# Side-chain substitutions in a minibinder against ribonuclease VapC

The site on ribonuclease VapC from the Terrabacteria group posed a mixed chemical problem: its hydrophobic side chains lay among arginines, threonines and the exposed backbone of a loop. A binder had to cover nonpolar surface while accommodating these polar neighbours. All structures and binding outcomes described here were computed, and none was measured.

Target sequence: MTSADSDPCLLDTSAAIAFVVGDHEHHSRTVEALRDRERGLSGHAAFETFSVLTRLPTPARLTPKTAARILATNFPHTRFLTAEGAAALLGSMAARGLAGGAVYNALVGAVALEHQLPLVTRDLRALGTYRRLGVSVELLS

Starting binder sequence: SSEKKIAEKLFKEIQKLFKKYQRLYKASGGKKNPEAKKLMKKIKRKFAKFQEIRGNPDNPFEVLILFNQLLILFDKLEQALQ

The predicted pose of the binder on its target:
């Protein structure tokens, strides 16, 4: 990773999986887009990425030890909500029109908003939630 | 630079793991296991490329990508040998 002039970003699970998994359909594009970025996982996305990597179909499945090492090495700038930020987000869900699976996208987006960092995603379905929160989103194709 | 130090740490880590998994492969009768044999062949090719780029420390991002690929292959080899 380069420590050149800052272009820091947070990733959601969709971008993180594409970055880490070499056989992923979009791996090459994701790696190229992020090669010069300071990378971190955005809150809940860190746990979701770990879960996904350890639940992949055999033979792609990673052990927990290997998944942890890969996440630490590739995403050293991972960020989380404060307890107060998490409680405030939860209390605002109804007013924001957020329900169901969108809750987890809200957890991810809120981290990027709290830290004033762009959120890199490949997930078109999550855009609505990120936009409702006012997150600066970078969509990878 | 800090990028060169990080890359050198990754090179050293992979060299240590390569030696570890070569020993494990041999001790576990890996030559008799078609999946393990296939994985070890891939590991040797990737490791050779990793060693080749060590002489050019100006590409720390490629080092990271090869590190990930090798670490995943070592993980698969260990699982195949169990």
């Amino acid at each position: 990773m380069t420590s050149a002039d800052s272009d820091p970003c947070l990733l959601d699970t969709s971008a993180a999986i594409a970055f880490v998994v070499g056989d992923h359909e979009h791996h090459s594009r994701t790696v190229e887009a992020l090669r010069d970025r300071e990378r971190g996982l955005s809150g809940h996305a860190a746990f979701e990425t770990f879960s996904v990597l350890t639940r992949l179909p055999t033979p792609a499945r990673l052990t927990p030890k290997t998944a942890a090492r890969i996440l630490a090495t590739n995403f050293p700038h991972t960020r989380f909500l404060t307890a107060e930020g998490a409680a405030a987000l939860l209390g605002s869900m109804a007013a924001r029109g957020l329900a169901g699976g969108a809750v987890y996208n809200a957890l991810v987006g809120a981290v990027a908003l709290e830290h004033q960092l762009p959120l890199v995603t490949r997930d078109l379905r999550a855009l609505g939630t990120y936009r409702r929160l006012g997150v600066s989103v970078e969509l990878l194709s | 630079s800090s990028e060169k130090k990080i890359a050198e740490k990754l090179f050293k880590e992979i060299q240590k793991l390569f030696k570890k998994y070569q020993r494990l492969y041999k001790a576990s009768g890996g030559k008799k296991n078609p999946e393990a044999k296939k994985l070890m062949k891939k590991i040797k090719r990737k490791f050779a490329k990793f060693q080749e780029i060590r002489g050019n420390p100006d590409n720390p991002f490629e080092v990271l990508i090869l590190f990930n690929q090798l670490l995943i292959l070592f993980d698969k080899l260990e699982q195949a040998l169990q």

The 82-residue binder engaged mainly through helix 3. Its Phe61 lay against target Phe19, Val31 and Arg35, its Asn68 hydrogen-bonded to target Asn74, and its Asp75 hydrogen-bonded to target Thr63 and Thr66. From helix 1, Glu13 formed a salt bridge with target Arg69.

Each candidate was made from, and compared with, the working design, meaning the best sequence up to that point. Residues below belong to the binder unless assigned to the target.

## I6F, R45E and F67W

With I6F, R45E and F67W, computed binding was essentially unchanged, and the starting sequence was kept. Phe6 in helix 1 reached target Thr73, while the larger ring of Trp67 added target Ile70 to existing contacts with target Arg69 and Thr73. Position 45 in helix 2 stayed outside the interface. The added packing brought no net benefit in this combination.

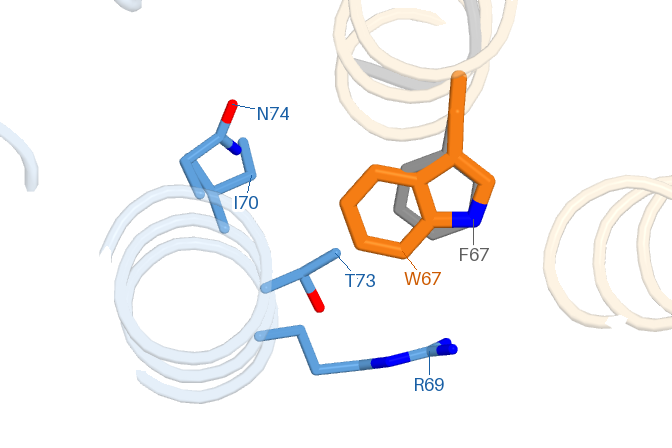
F67W beside target Arg69, Ile70 and Thr73, with the old side chain gray, the new one orange and target residues blue. Dashes in these pictures mark polar contacts in a single prediction; the text goes by what most predictions agree on, which may be fewer bonds.

## L10M, F61Y, D75Y and Q79N

The candidate carrying L10M, F61Y, D75Y and Q79N ranked far worse. It could not be placed reliably on the target. Tyrosine may have been too bulky to replace the hydrogen-bonded Asp75, and asparagine too short to reach the backbone of target Arg61 as Gln79 had.

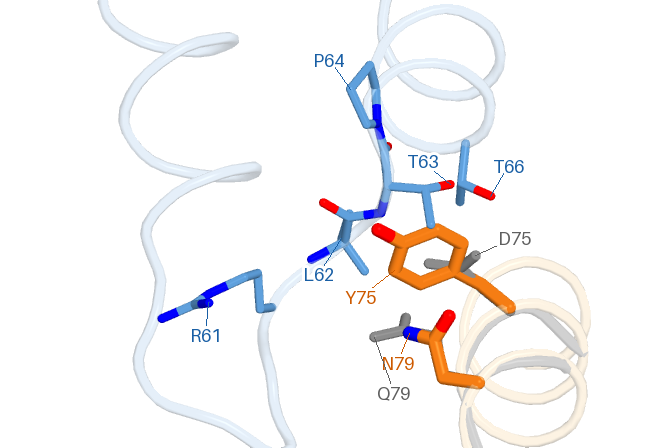
D75Y and Q79N, laid onto the working design's pose, near target Arg61, Thr63 and Thr66.

## F61L, L64R and I65L

F61L, L64R and I65L lowered computed binding. Both new leucines kept their predecessors' partners. Position 64, however, moved from target Asn74 to target Thr73 and brought a positive charge near target Arg39, suggesting repulsion as one cause.

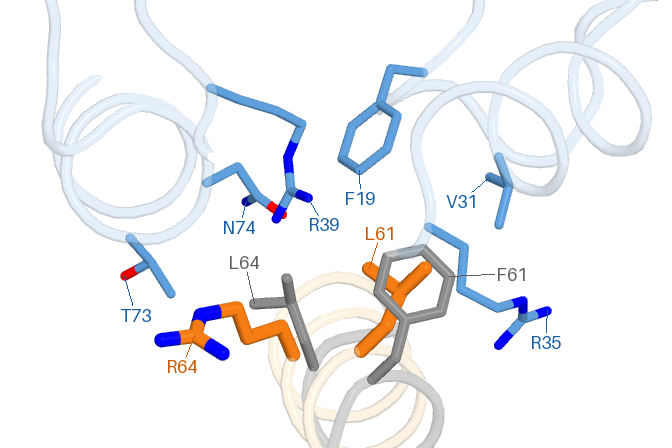
F61L and L64R with target Phe19, Val31, Arg35, Arg39, Thr73 and Asn74.

## K16A, I65M, F67W and K76R

Together, K16A, I65M, F67W and K76R came out ahead in the prediction and entered the working design. The flexible Met65 kept target Val31 and also reached target Phe19, and Trp67 again added target Ile70. Where Lys76 had only grazed the target loop, Arg76 hydrogen-bonded to the backbone of target Pro59. Position 16 had no lasting contact, and Leu71 lost target Arg69. Wider hydrophobic coverage and the new hydrogen bond plausibly helped, although no substitution was isolated.

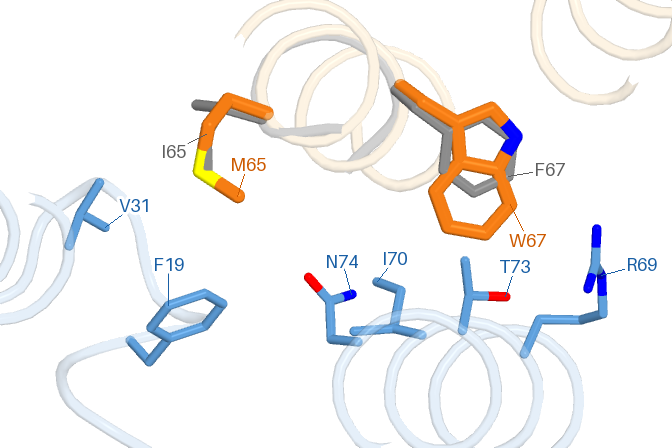
F67W and I65M with target Phe19, Val31, Arg69, Ile70 and Thr73.

## E3K, N59L and I72V

Computed binding fell sharply with E3K, N59L and I72V. Neither position 3 nor loop position 59 engaged the target, and the shorter Val72 kept target Leu62 but lost target Ile70. Elsewhere, the Glu13 salt bridge disappeared and Trp67 also lost target Ile70, although Glu62 paired with target Arg35. These scattered changes suggested a shifted interface without identifying the substitution responsible.

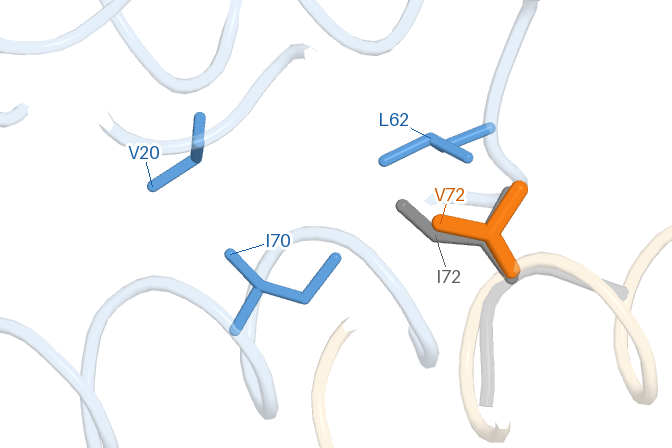
I72V with target Val20, Leu62 and Ile70.

## M65L, N68K and D75Q

M65L, N68K and D75Q were predicted to destabilize the complex severely. No dependable binding geometry emerged. Asn68 and Asp75 had both made hydrogen bonds from short side chains, which the longer replacements may have failed to reproduce.

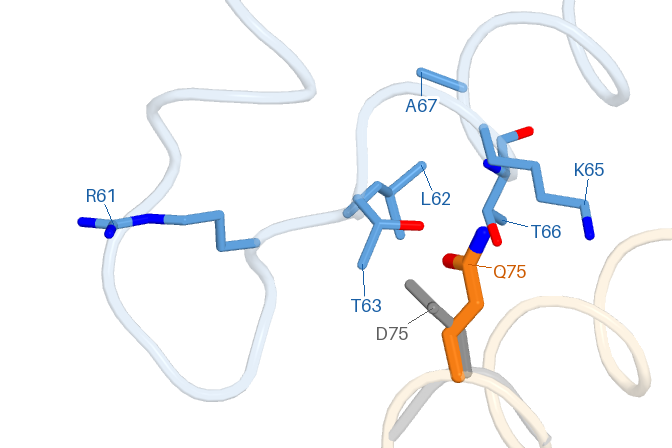
D75Q, superimposed on the working design's pose, near target Leu62, Thr63 and Thr66.

## W67N, N68T and D75Q

The combination of W67N, N68T and D75Q came out far behind in the prediction. Thr68 and Gln75 preserved the hydrogen-bond partners of their predecessors, but Asn67 merely brushed target Thr73 and gave up target Arg69 and Ile70. Losing the aromatic surface, or the charge at position 75, may have mattered despite those surviving bonds.

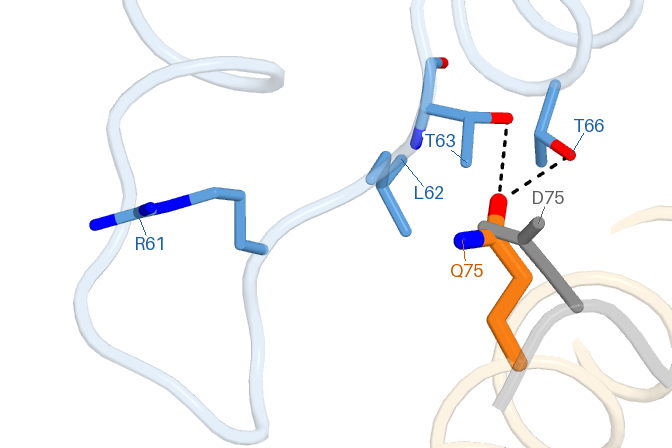
D75Q with target Arg61, Leu62, Thr63 and Thr66.

## F61W, W67T and D75T

With F61W, W67T and D75T, the candidate ranked far worse. Its position on the target was uncertain. Threonine probably could replace neither the broad ring of Trp67 nor the carboxylate of Asp75, and the effect of enlarging Phe61 remained unresolved.

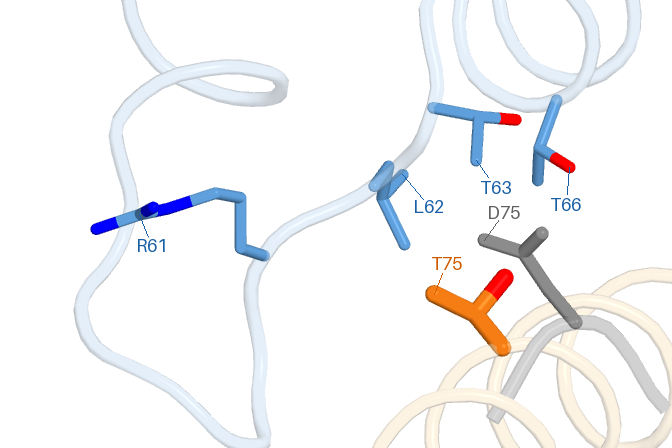
D75T with target Arg61, Leu62, Thr63 and Thr66.

## E13R, L64I, D75I and R76H

E13R, L64I, D75I and R76H drove computed binding steeply down. Arg13 turned the salt bridge with target Arg69 into a meeting of like charges, and the nonpolar Ile75 forfeited the hydrogen bonds to target Thr63 and Thr66. Both changes were likely costly. His76 kept the bond to target Pro59, while Ile64 exchanged target Asn74 for target Thr73.

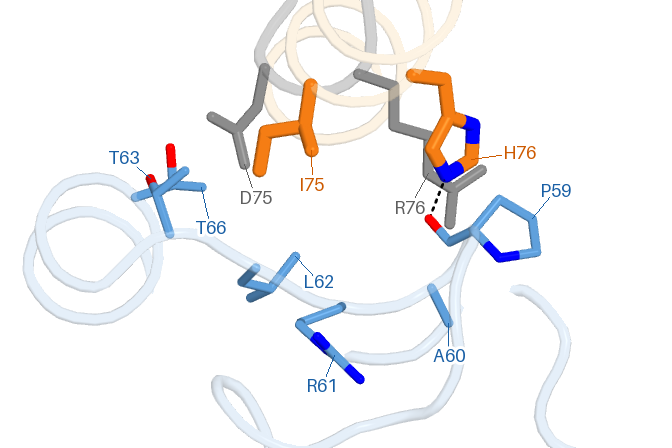
D75I and R76H with target Pro59, Leu62, Thr63 and Thr66.

## E3V, N68Q, L71I and I72K

The prediction placed E3V, N68Q, L71I and I72K far behind the working design. The new contacts could not be established. Ile72 had rested against target Leu62 and Ile70, probably a poor environment for a charged lysine, and lengthening Asn68 may have disturbed its hydrogen bond.

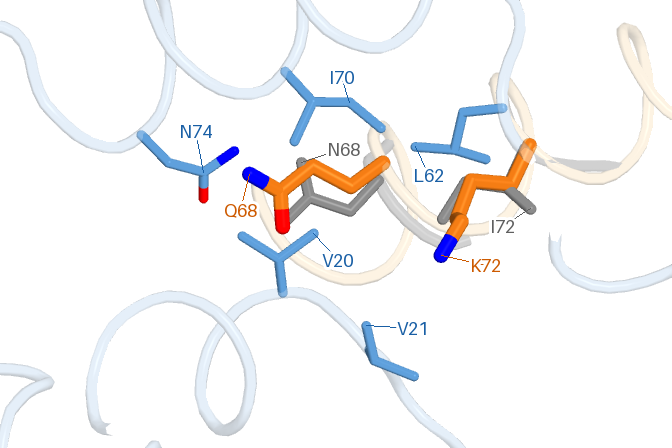
N68Q and I72K, overlaid on the working design's pose, near target Leu62, Ile70 and Asn74.

## Q15K, E52A, L64M and Q79K

The candidate with Q15K, E52A, L64M and Q79K ranked worse. Met64 retained target Asn74 and added target Phe19 and Thr73, whereas Lys79 lost the glutamine's marginal contact with target Arg61 and Thr63. Positions 15 and 52 stayed outside the interface. The contacts did not clearly explain the decline.

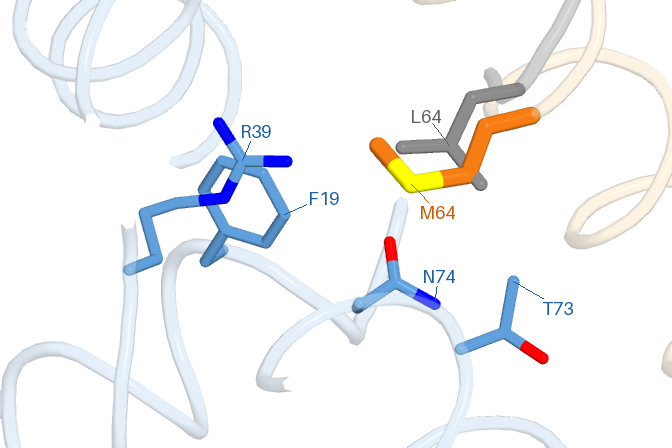
L64M with target Phe19, Thr73 and Asn74.

## F47I, F61G, M65Q and I72V

F47I, F61G, M65Q and I72V were predicted to destabilize the complex. Gly61 and Gln65 abandoned target Phe19 and Val31, although Gln65 hydrogen-bonded to target His27. Val72 scarcely reached target Leu62, Trp67 lost target Arg69 and Ile70, and position 47 remained uninvolved. Reduced hydrophobic coverage was a plausible cause.

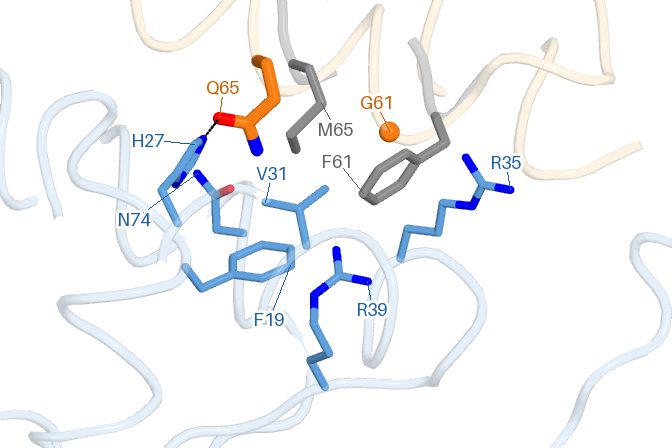
M65Q and F61G with target Phe19, His27, Val31 and Arg35.

## E13D, L71E and D75H

After E13D, L71E and D75H, computed binding dropped substantially. The model gave no trustworthy arrangement of the complex. Shortening the partner of target Arg69, charging a position that had rested against target Thr66, and removing the Asp75 carboxylate could each have contributed.

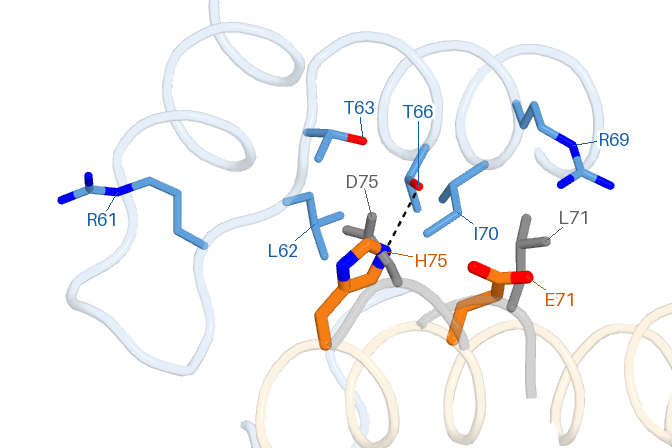
D75H and L71E with target Thr63, Thr66, Arg69 and Ile70.

## I6F, Q22K and L71M

I6F, Q22K and L71M were predicted to stabilize the complex and were carried forward. Phe6 reached target Thr73, which Ile6 had not steadily contacted, and position 71 moved from target Thr66 to target Arg69. Gln79 settled against target Thr63, while position 22 remained uninvolved. Methionine may suit the aliphatic stretch of an arginine, but its contribution could not be separated from the others.

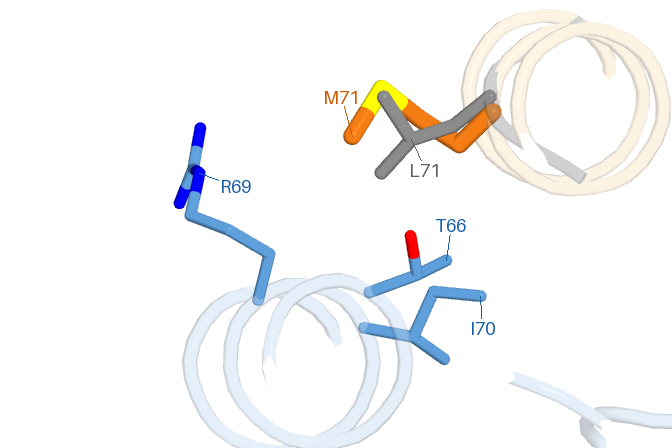
L71M with target Thr66, Arg69 and Ile70.

## F6L, F61K, W67D and N68F

Combining F6L, F61K, W67D and N68F gave a candidate that ranked far worse. It had no well-defined placement. The substitutions stripped aromatic rings from the interface and put one where Asn68 had hydrogen-bonded, probably mismatching both nonpolar and polar parts of the site.

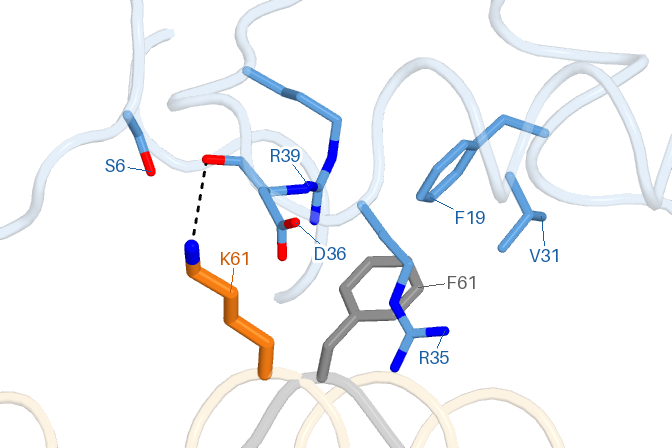
F61K with target Phe19, Val31, Arg35 and Arg39.

## F61K, L64R, N68D and D75T

F61K, L64R, N68D and D75T greatly reduced computed binding. The geometry was too uncertain to assign contacts. Positive charges at positions 61 and 64 may have been repelled by target Arg35 and Arg39, compounding the changes to the hydrogen-bonding Asn68 and Asp75.

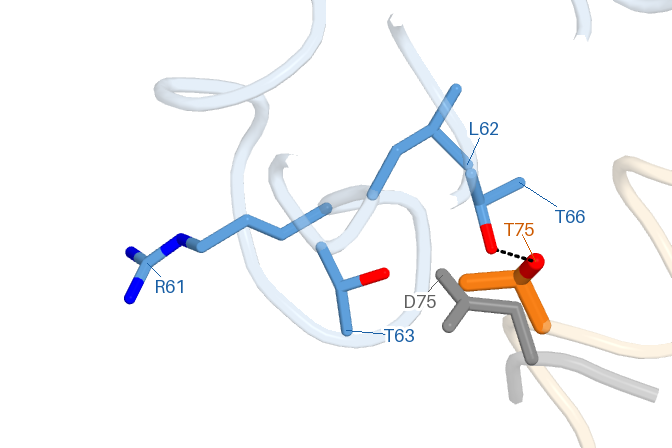
D75T beside target Arg61, Leu62, Thr63 and Thr66.

## K9R, E52A and I72V

With K9R, E52A and I72V, computed binding went up, and this candidate became the working design. Positions 9 and 52 had no persistent target contact. Val72 kept target Leu62 and released target Ile70, which Met71 now covered. This compensation may explain why valine was tolerated here, unlike in the earlier candidates containing Leu71, but the contacts did not account for the gain itself.

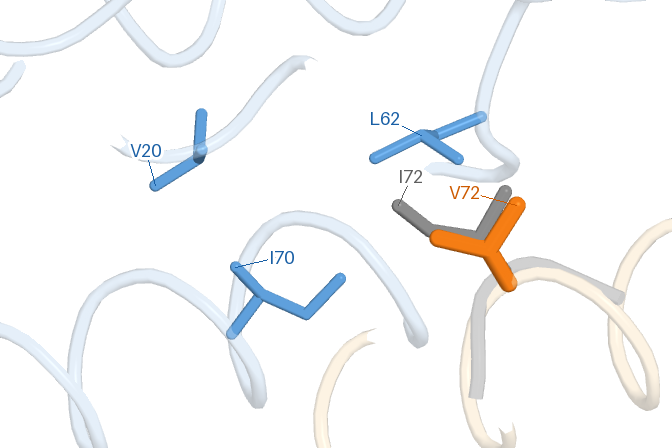
I72V beside target Val20, Leu62 and Ile70.

## F47I, E62D and L64M

The set F47I, E62D and L64M came out behind in the prediction. Asp62 gained a salt bridge with target Arg35, Met64 again added target Phe19 and Thr73, and position 47 stayed clear of the target. Only the contact between Gln79 and target Thr63 was lost, leaving the decline largely unexplained.

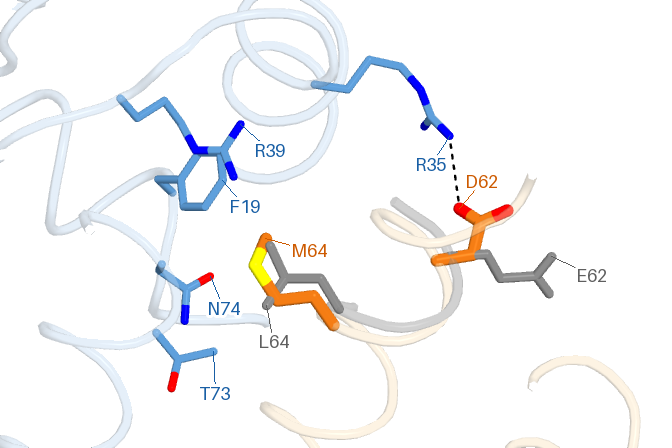
L64M and E62D with target Phe19, Arg35, Thr73 and Asn74.

## E3N, F61E, M65Y and N68T

E3N, F61E, M65Y and N68T were predicted to destabilize the complex strongly. Glu61 lost target Phe19 and Val31 and approached the like-charged target Asp36. Tyr65 exchanged target Phe19 for a hydrogen bond to target His27, Thr68 still bonded to target Asn74, and Asn3 was uninvolved. Uncovering the hydrophobic patch and adding repulsion probably outweighed new polar contacts, including a salt bridge from Arg76 to target Asp23.

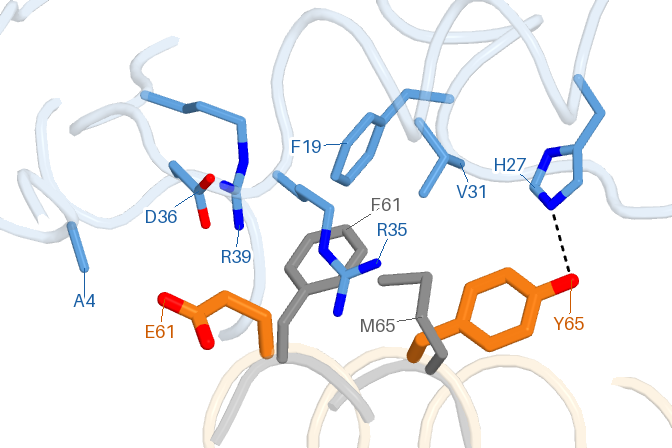
F61E and M65Y with target Phe19, His27, Val31, Arg35 and Asp36.

## The final design and the preferences of the site

The best design was the candidate that introduced K9R, E52A and I72V, having inherited I6F, K16A, Q22K, I65M, F67W, L71M and K76R. It ranked far better than the starting sequence, and its interface was predicted with confidence, although Lys20 lay near the like-charged target Lys65.

Final binder sequence: SSEKKFAERLFKEIQALFKKYKRLYKASGGKKNPEAKKLMKKIKRKFAKFQAIRGNPDNPFEVLMLWNQLMVLFDRLEQALQ

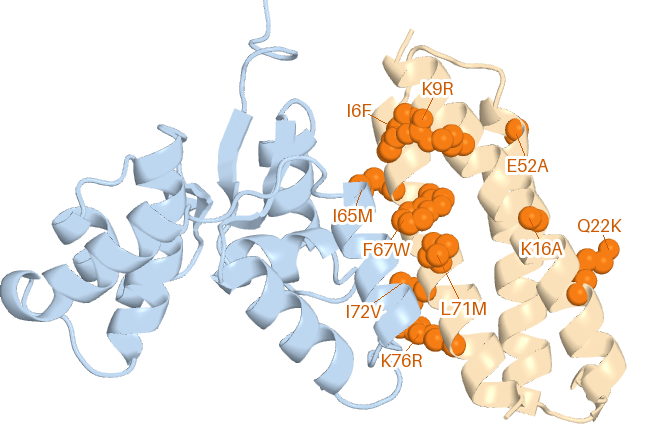
The final complex, with the target pale blue, the binder pale orange and side chains that differ from the start as orange spheres.

The predictions favored a helix 3 that combined hydrophobic coverage with compact hydrogen-bonding residues. Phe61 and the flexible Met65 covered target Phe19 and Val31. Trp67 and Met71 lay along target Arg69 and Ile70, with a small nonpolar Val72 against target Leu62. Leu64 and Asn68 met target Asn74, Asp75 bonded to target Thr63 and Thr66, and the long hydrogen-bond donors Arg76 and Gln79 reached the backbone of the target loop. Helix 1 contributed an aromatic Phe6 at target Thr73 and an acidic Glu13 opposite target Arg69.

Every candidate that replaced Asn68 or Asp75 ranked far worse, and every one that replaced Phe61 or Leu64 also fell behind, although substitutions always came in groups and individual effects remained inferences. The predictions disfavored positive charge beside target Arg39 or Arg69, charged residues at positions 61, 71 or 72, and small polar replacements for Trp67. Additional contacts alone did not reliably raise computed binding.